# Shaping a minibinder against a DUF2268 protein

An exposed strand edge offers backbone hydrogen bonds, but water already satisfies them. A binder must replace that water while fitting the greasy and charged side chains nearby. This is the problem posed by the DUF2268 domain-containing protein from unclassified Candidatus Saccharibacteria, shown here as what may be one domain.

Target sequence: MIISENGAGGYTFTADFFRIIINDKKATDNLISHELCHAARWGGNDEWIKSLFDCLIFEGLACVLEAEFEKDKSEKSLFIKTILECTDDENKKILDLLQDKLYSNKYNYDEIFFNGNDKLPRWAGYSVGYYLVKKYLEKTNKKIEDAVADKYADFKAIVL

Starting binder: MKILAYLEKENEDEPGKVPYLIVFKAVGKLWAAYVYPKDDKLVIDAKRVTKEEAERAVKEFKQ

The binder has 63 residues. Its fourth strand pairs with the target strand spanning F17 to I22, while its first two strands face a helical surface that includes target D29, I32 and L36. All structures and binding outcomes here are computed, and none has been tested experimentally.

Each design is compared with the parent, the best design so far. Residues belong to the binder unless assigned to the target.

## E to K at position 8

This substitution is predicted to improve binding. On the first strand, E8 holds a negative charge near target D29, whereas K8 forms a salt bridge with it. Y20 also gains a hydrogen bond to that aspartate. Turning repulsion into attraction probably explains the gain, and this design becomes the parent.

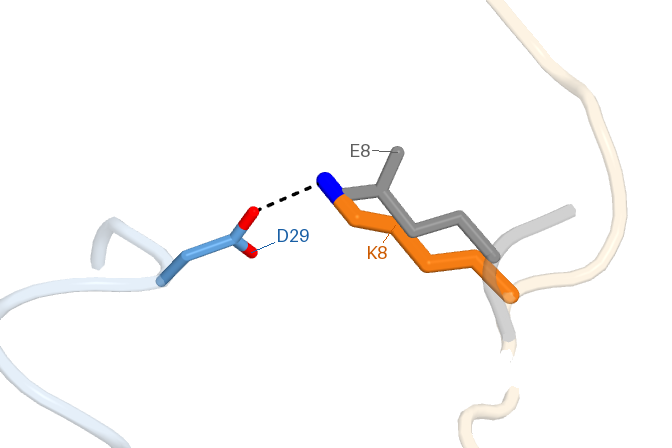
E to K at position 8 beside target D29, with the old side chain gray, the new one orange and target residues blue. Here and below, any dashes link polar atoms that lie close in one sampled model; the description keeps to bonds found in a majority of the models.

## D to L at position 40, K to R at 41, D to E at 45, A to L at 46

Together these are predicted to impair binding severely, and no reliable complex emerges. In the parent, loop residue D40 pairs with target K25, while K41, D45 and A46 line the target strand. Leucine cannot keep the salt bridge at 40, but no single cause can be identified. The parent stays.

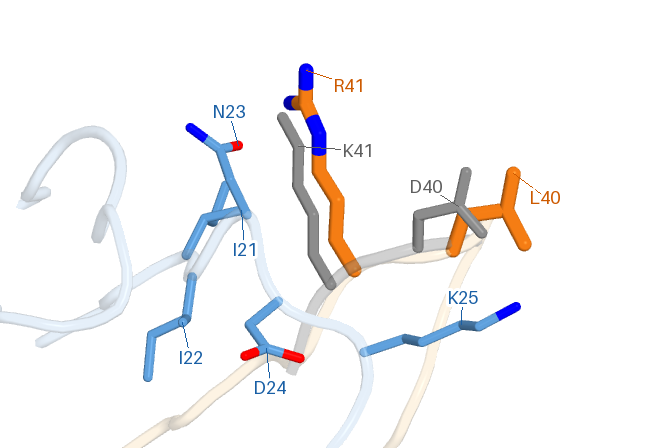
K to R at position 41 and D to L at 40, with target I21 through K25.

## Y to V at position 6, K to L at 8, A to S at 26, A to L at 46

Predicted binding is greatly impaired, with no dependable placement of the binder. Valine and leucine cannot supply the hydrogen bond and salt bridge that Y6 and K8 make with target D29. Position 46, beside target F18, also grows bulkier. Either could matter, and the design is dropped.

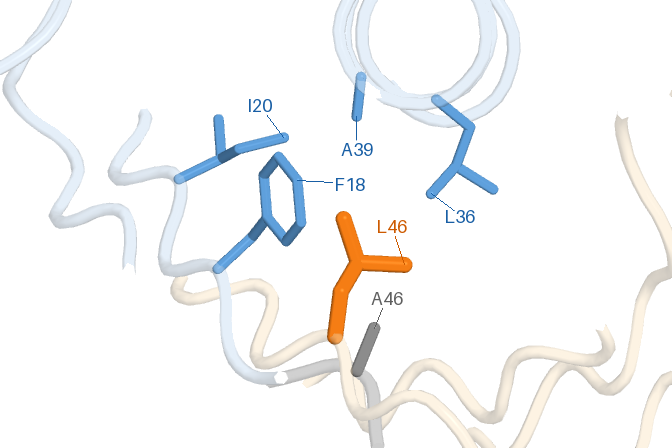
A to L at position 46, with target F18, I20, L36 and A39.

## Y to R at position 6, K to L at 17, D to G at 40, R to K at 48

The set is predicted to impair binding sharply. R6 gains a salt bridge to target D29 and still lies against target F69, L17 removes a like charge near target K25, and K48 preserves the pairing with target D16. G40 does forfeit its bridge to target K25, but these contacts hardly explain so large a loss. Nothing is kept.

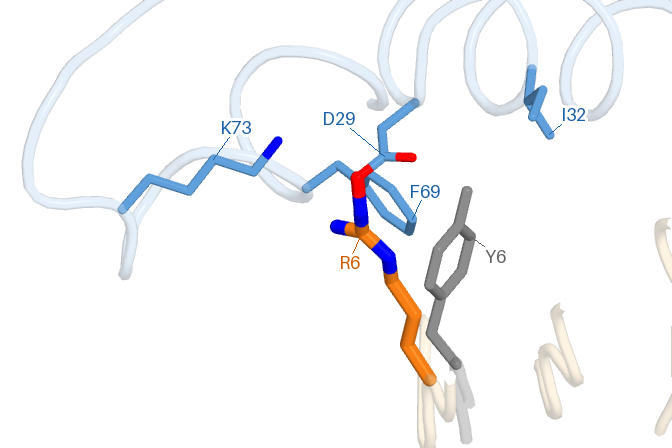
Y to R at position 6, with target D29, I32, F69 and K73.

## M to H at position 1, V to Q at 43, I to W at 44, A to I at 46

A large impairment of binding is predicted, and the binding arrangement becomes uncertain. The parent's M1 rests on target L36, A40 and L65, a nonpolar patch that histidine may suit poorly. Larger residues at 44 and 46 could also crowd the paired strands. The parent is retained.

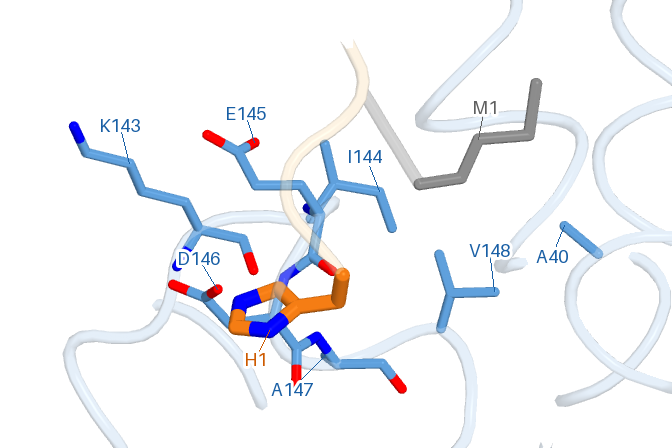
M to H at position 1, overlaid on the parent's pose, with target A40 and K143 through V148.

## Y to K at position 6, F to L at 24, D to A at 40, R to F at 48

These substitutions are predicted to impair binding heavily. K6 loses the tyrosine's packing on target F69, and L24 no longer reaches target F18. The salt bridges from positions 8, 40 and 48 to target D29, K25 and D16 vanish. With losses so widespread, blame cannot be apportioned, and the parent stands.

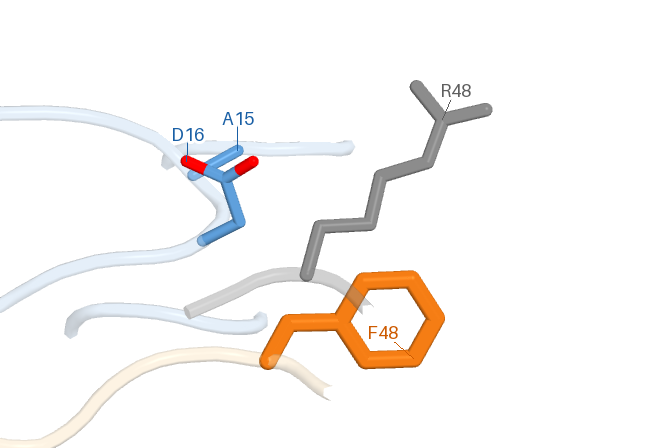
R to F at position 48, with target A15 and D16.

## Y to F at position 6, K to V at 17, Y to R at 20, V to I at 43

This combination is predicted to improve binding. F6 gives up a hydrogen bond to target D29 but keeps its packing, while R20 replaces its own hydrogen bond there with a salt bridge. V17 removes a positive charge near target K25, and I43 extends its packing from target R19 to I21. Better charge matching and fuller coverage may both help. All four pass into the new parent.

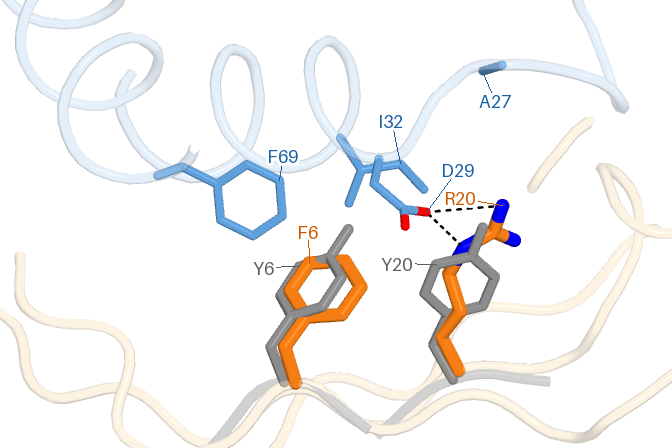
Y to R at position 20 and Y to F at 6, with target A27, D29, I32 and F69.

## W to I at position 31

This one change is predicted to impair binding greatly. From the third strand, W31 lies against target D16, F17 and F18, whereas I31 only grazes target A39, A40 and G43. Isoleucine is hydrophobic too, so the missing ingredient is probably the ring's breadth and reach. W31 stays.

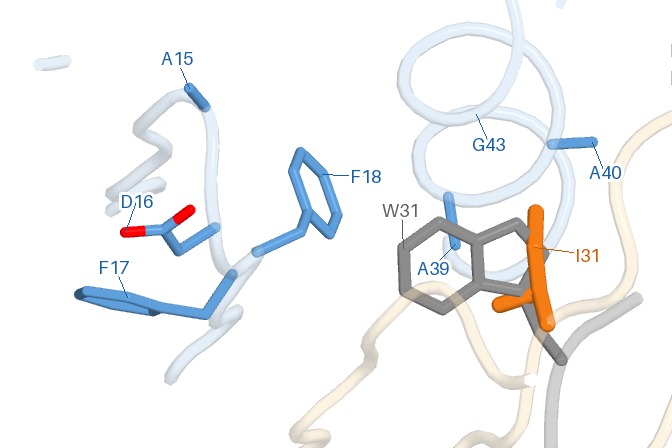
W to I at position 31, with target A15 through F18, A39, A40 and G43.

## E to W at position 14, F to G at 24, A to L at 33, D to Y at 40

The prediction is severely impaired binding, without a trustworthy complex. E14 and A33 have only marginal target contacts, and D40 bonds through its backbone to target K25. Glycine removes the F24 ring from target F18 and L36, a plausible but unisolated cause. The design is discarded.

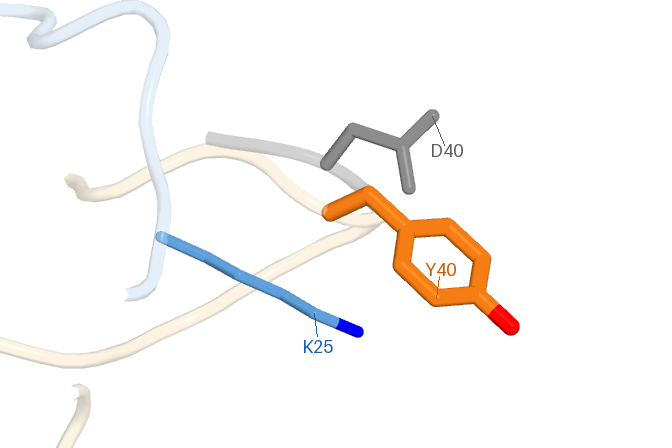
D to Y at position 40, overlaid on the parent's pose, with target K25.

## F to H at position 6, E to D at 14, I to V at 22, D to E at 40

The group is predicted to impair binding. D14 gains salt bridges to target K25 and K26, and E40 to target K25, but exposed ion pairs often contribute little. H6 and V22 keep their contacts with target F69 and L36, respectively, though with less hydrophobic surface, which may outweigh the additions. The parent remains.

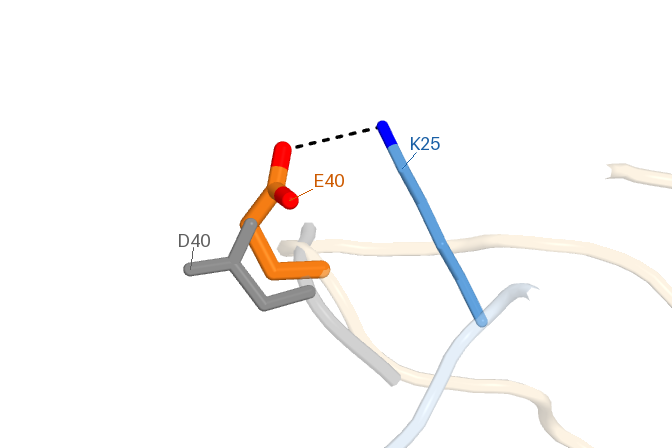
D to E at position 40, with target K25.

## D to E at position 39

Predicted binding is essentially unchanged. Either acid at this loop position only brushes target K25, so the extra methylene apparently finds nothing useful. D39 is kept.

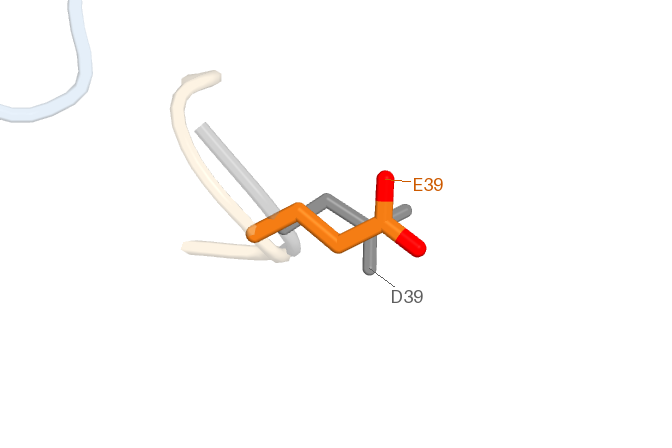
D to E at position 39, with no target residue close enough to draw.

## V to I at position 17, A to P at 26, V to N at 27, I to V at 44

Collectively these are predicted to impair binding. I17 now rests against target K25 and K26, and P26 against target A40, whose backbone N27 also hydrogen-bonds. V44 loses touch with target I32. The contacts leave the cause unclear, although proline lacks a backbone NH and may disturb the second strand. None is adopted here.

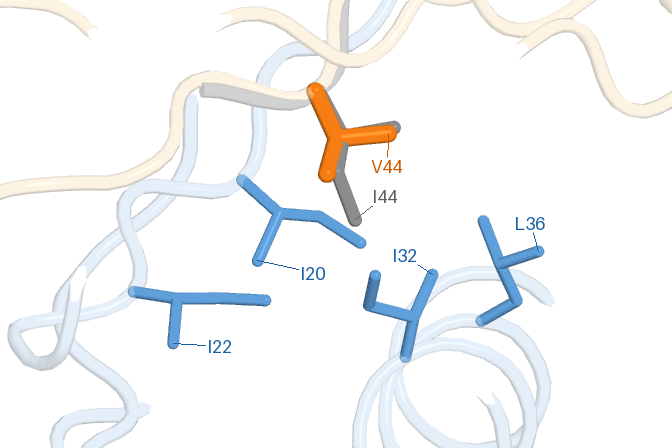
I to V at position 44, with target I20, I22, I32 and L36.

## M to G at position 1, I to V at 22, K to F at 41, A to G at 46

Binding is predicted to be far poorer, and the model finds no convincing fit. The substitutions strip M1 from its nonpolar patch, shorten I22 against target L36 and put a ring beside target I21. Glycine at 46 may also loosen the pairing strand. Their effects cannot be separated, and the parent stays.

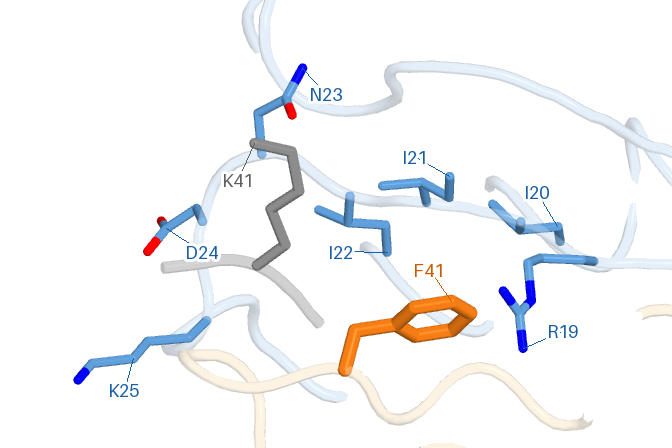
K to F at position 41, overlaid on the parent's pose, with target R19 through K25.

## E to M at position 14, Y to F at 36, L to F at 42, D to G at 45

The model predicts greatly impaired binding and cannot place the binder reliably. In the parent, Y36 and D45 make polar contacts with target R19, which phenylalanine and glycine cannot reproduce. L42 fits against target K25 and I32, where a ring might be too bulky. The cause is unresolved, and the design is set aside.

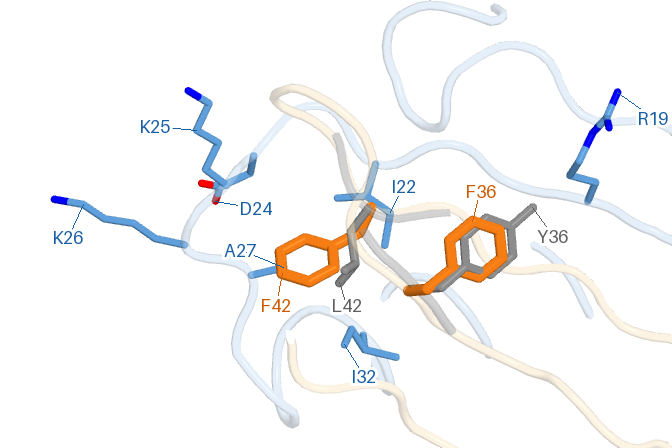
L to F at position 42 and Y to F at 36, with target R19, I22, D24 through A27 and I32.

## V to N at position 27

On its own, this substitution is predicted to improve binding. V27 leans on target G44 from a loop, whereas N27 hydrogen-bonds to the backbone of target A40. An amide apparently suits this exposed backbone better. The earlier loss in a design containing N27 therefore probably involves its companion substitutions. This design becomes the parent.

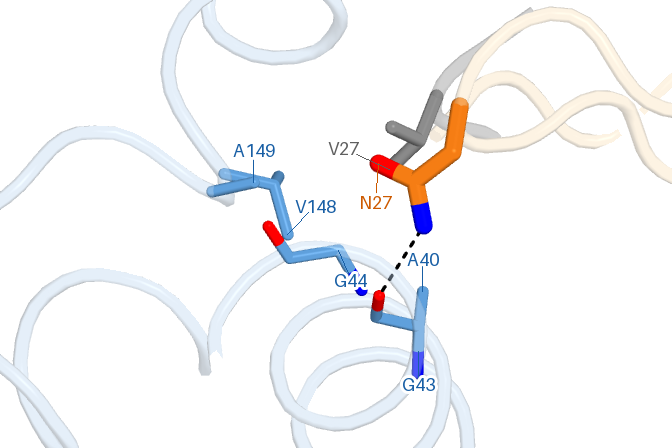
V to N at position 27, with target A40, G43, G44, V148 and A149.

## A to L at position 46

Leucine here is predicted to impair binding sharply. It keeps alanine's backbone bond to target F18 and adds packing on target I20 and L36, but F24 loses contact with target F18. The larger side chain seems to disrupt an already filled space, which may also contribute to the earlier losses with leucine or isoleucine here. A46 stays.

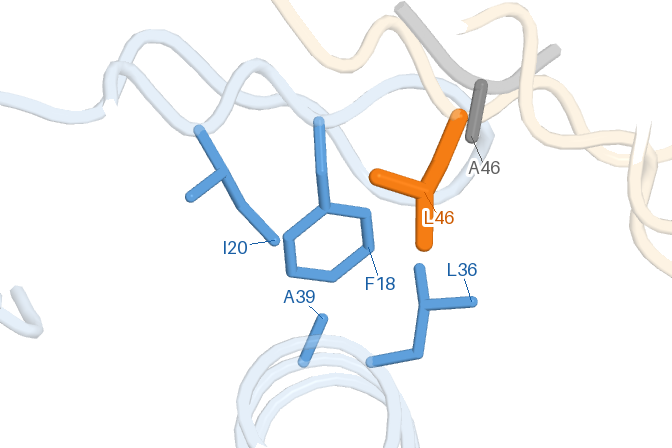
A to L at position 46, with target F18, I20, L36 and A39.

## D to S at position 45

Predicted binding is about the same. S45 still touches target F17, but the salt bridge to target R19 disappears, as does the hydrogen bond from Y36 to that arginine. These polar contacts seem to add little net benefit. The parent keeps D45.

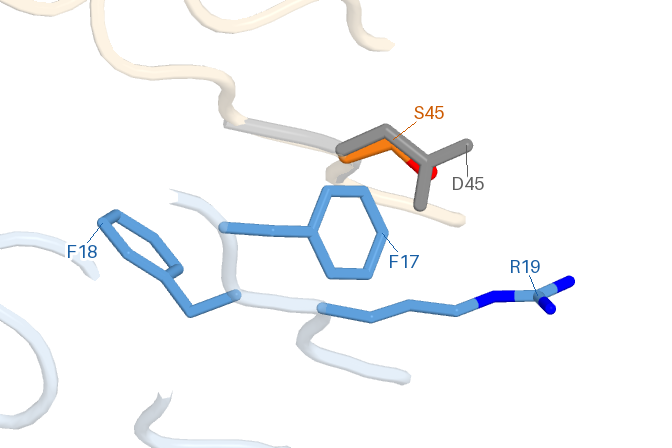
D to S at position 45, with target F17, F18 and R19.

## E to P at position 10, E to P at 12, K to V at 41, I to V at 44

These substitutions are predicted to improve binding. Positions 10 and 12 make no lasting target contact, but prolines may stiffen their loop. V41 stays against target I21 while losing a hydrogen bond to target N23. V44 keeps its backbone bond and packing with target I20 but leaves target I32. Contacts alone do not explain the gain; valine's preference for strands may help. All four are carried forward.

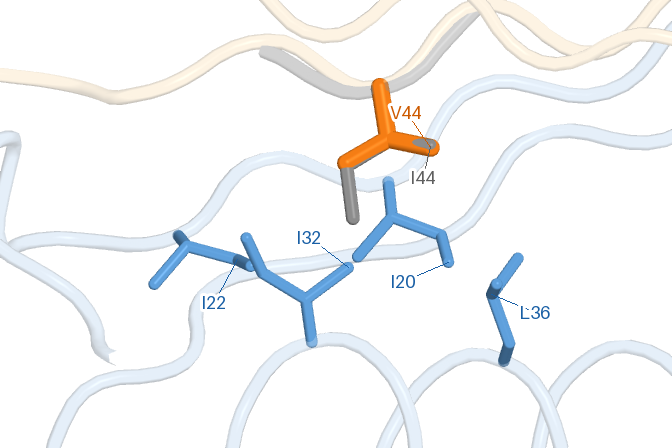
I to V at position 44, with target I20, I22, I32 and L36.

## The resulting binder

That last design is the best overall, with a confidently modelled interface and predicted binding far better than at the start.

Final binder: MKILAFLKKPNPDEPGVVPRLIVFKANGKLWAAYVYPKDDVLIVDAKRVTKEEAERAVKEFKQ

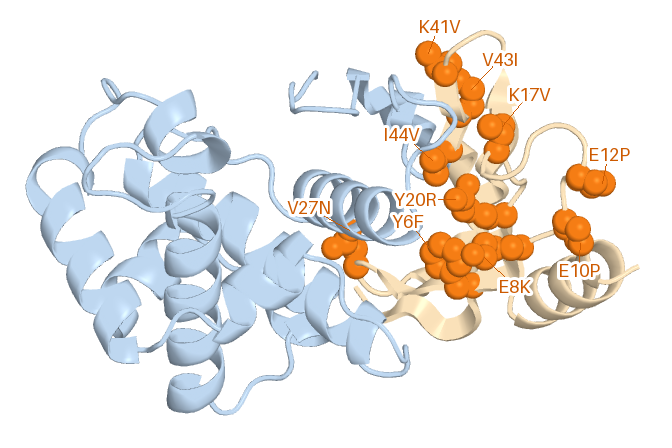
The final complex, with the target pale blue, the binder pale orange and side chains that differ from the start as orange spheres.

## What this target wants

The predictions favor an intact edge strand, with binder positions 42, 44, 46 and 48 bonding to the backbone of target I22, I20, F18 and D16. Around it they favor a broad ring at 31 and a small alanine at 46, both supported by single substitutions. The best design also keeps nonpolar M1, F6, I22 and F24 against the patch formed by target F18, L36, L65 and F69, and branched residues at 41 and 43 over target I21, though their individual contributions are untested.

Among polar contacts, the predictions favor positive charge near target D29, from K8 and probably R20, and an amide at 27 for the backbone of target A40. Positions 39 and 45 tolerate the modest changes tried. They disfavor an acid at 8, shrinking W31 and enlarging A46. Extra salt bridges or packing contacts do not by themselves guarantee better predicted binding.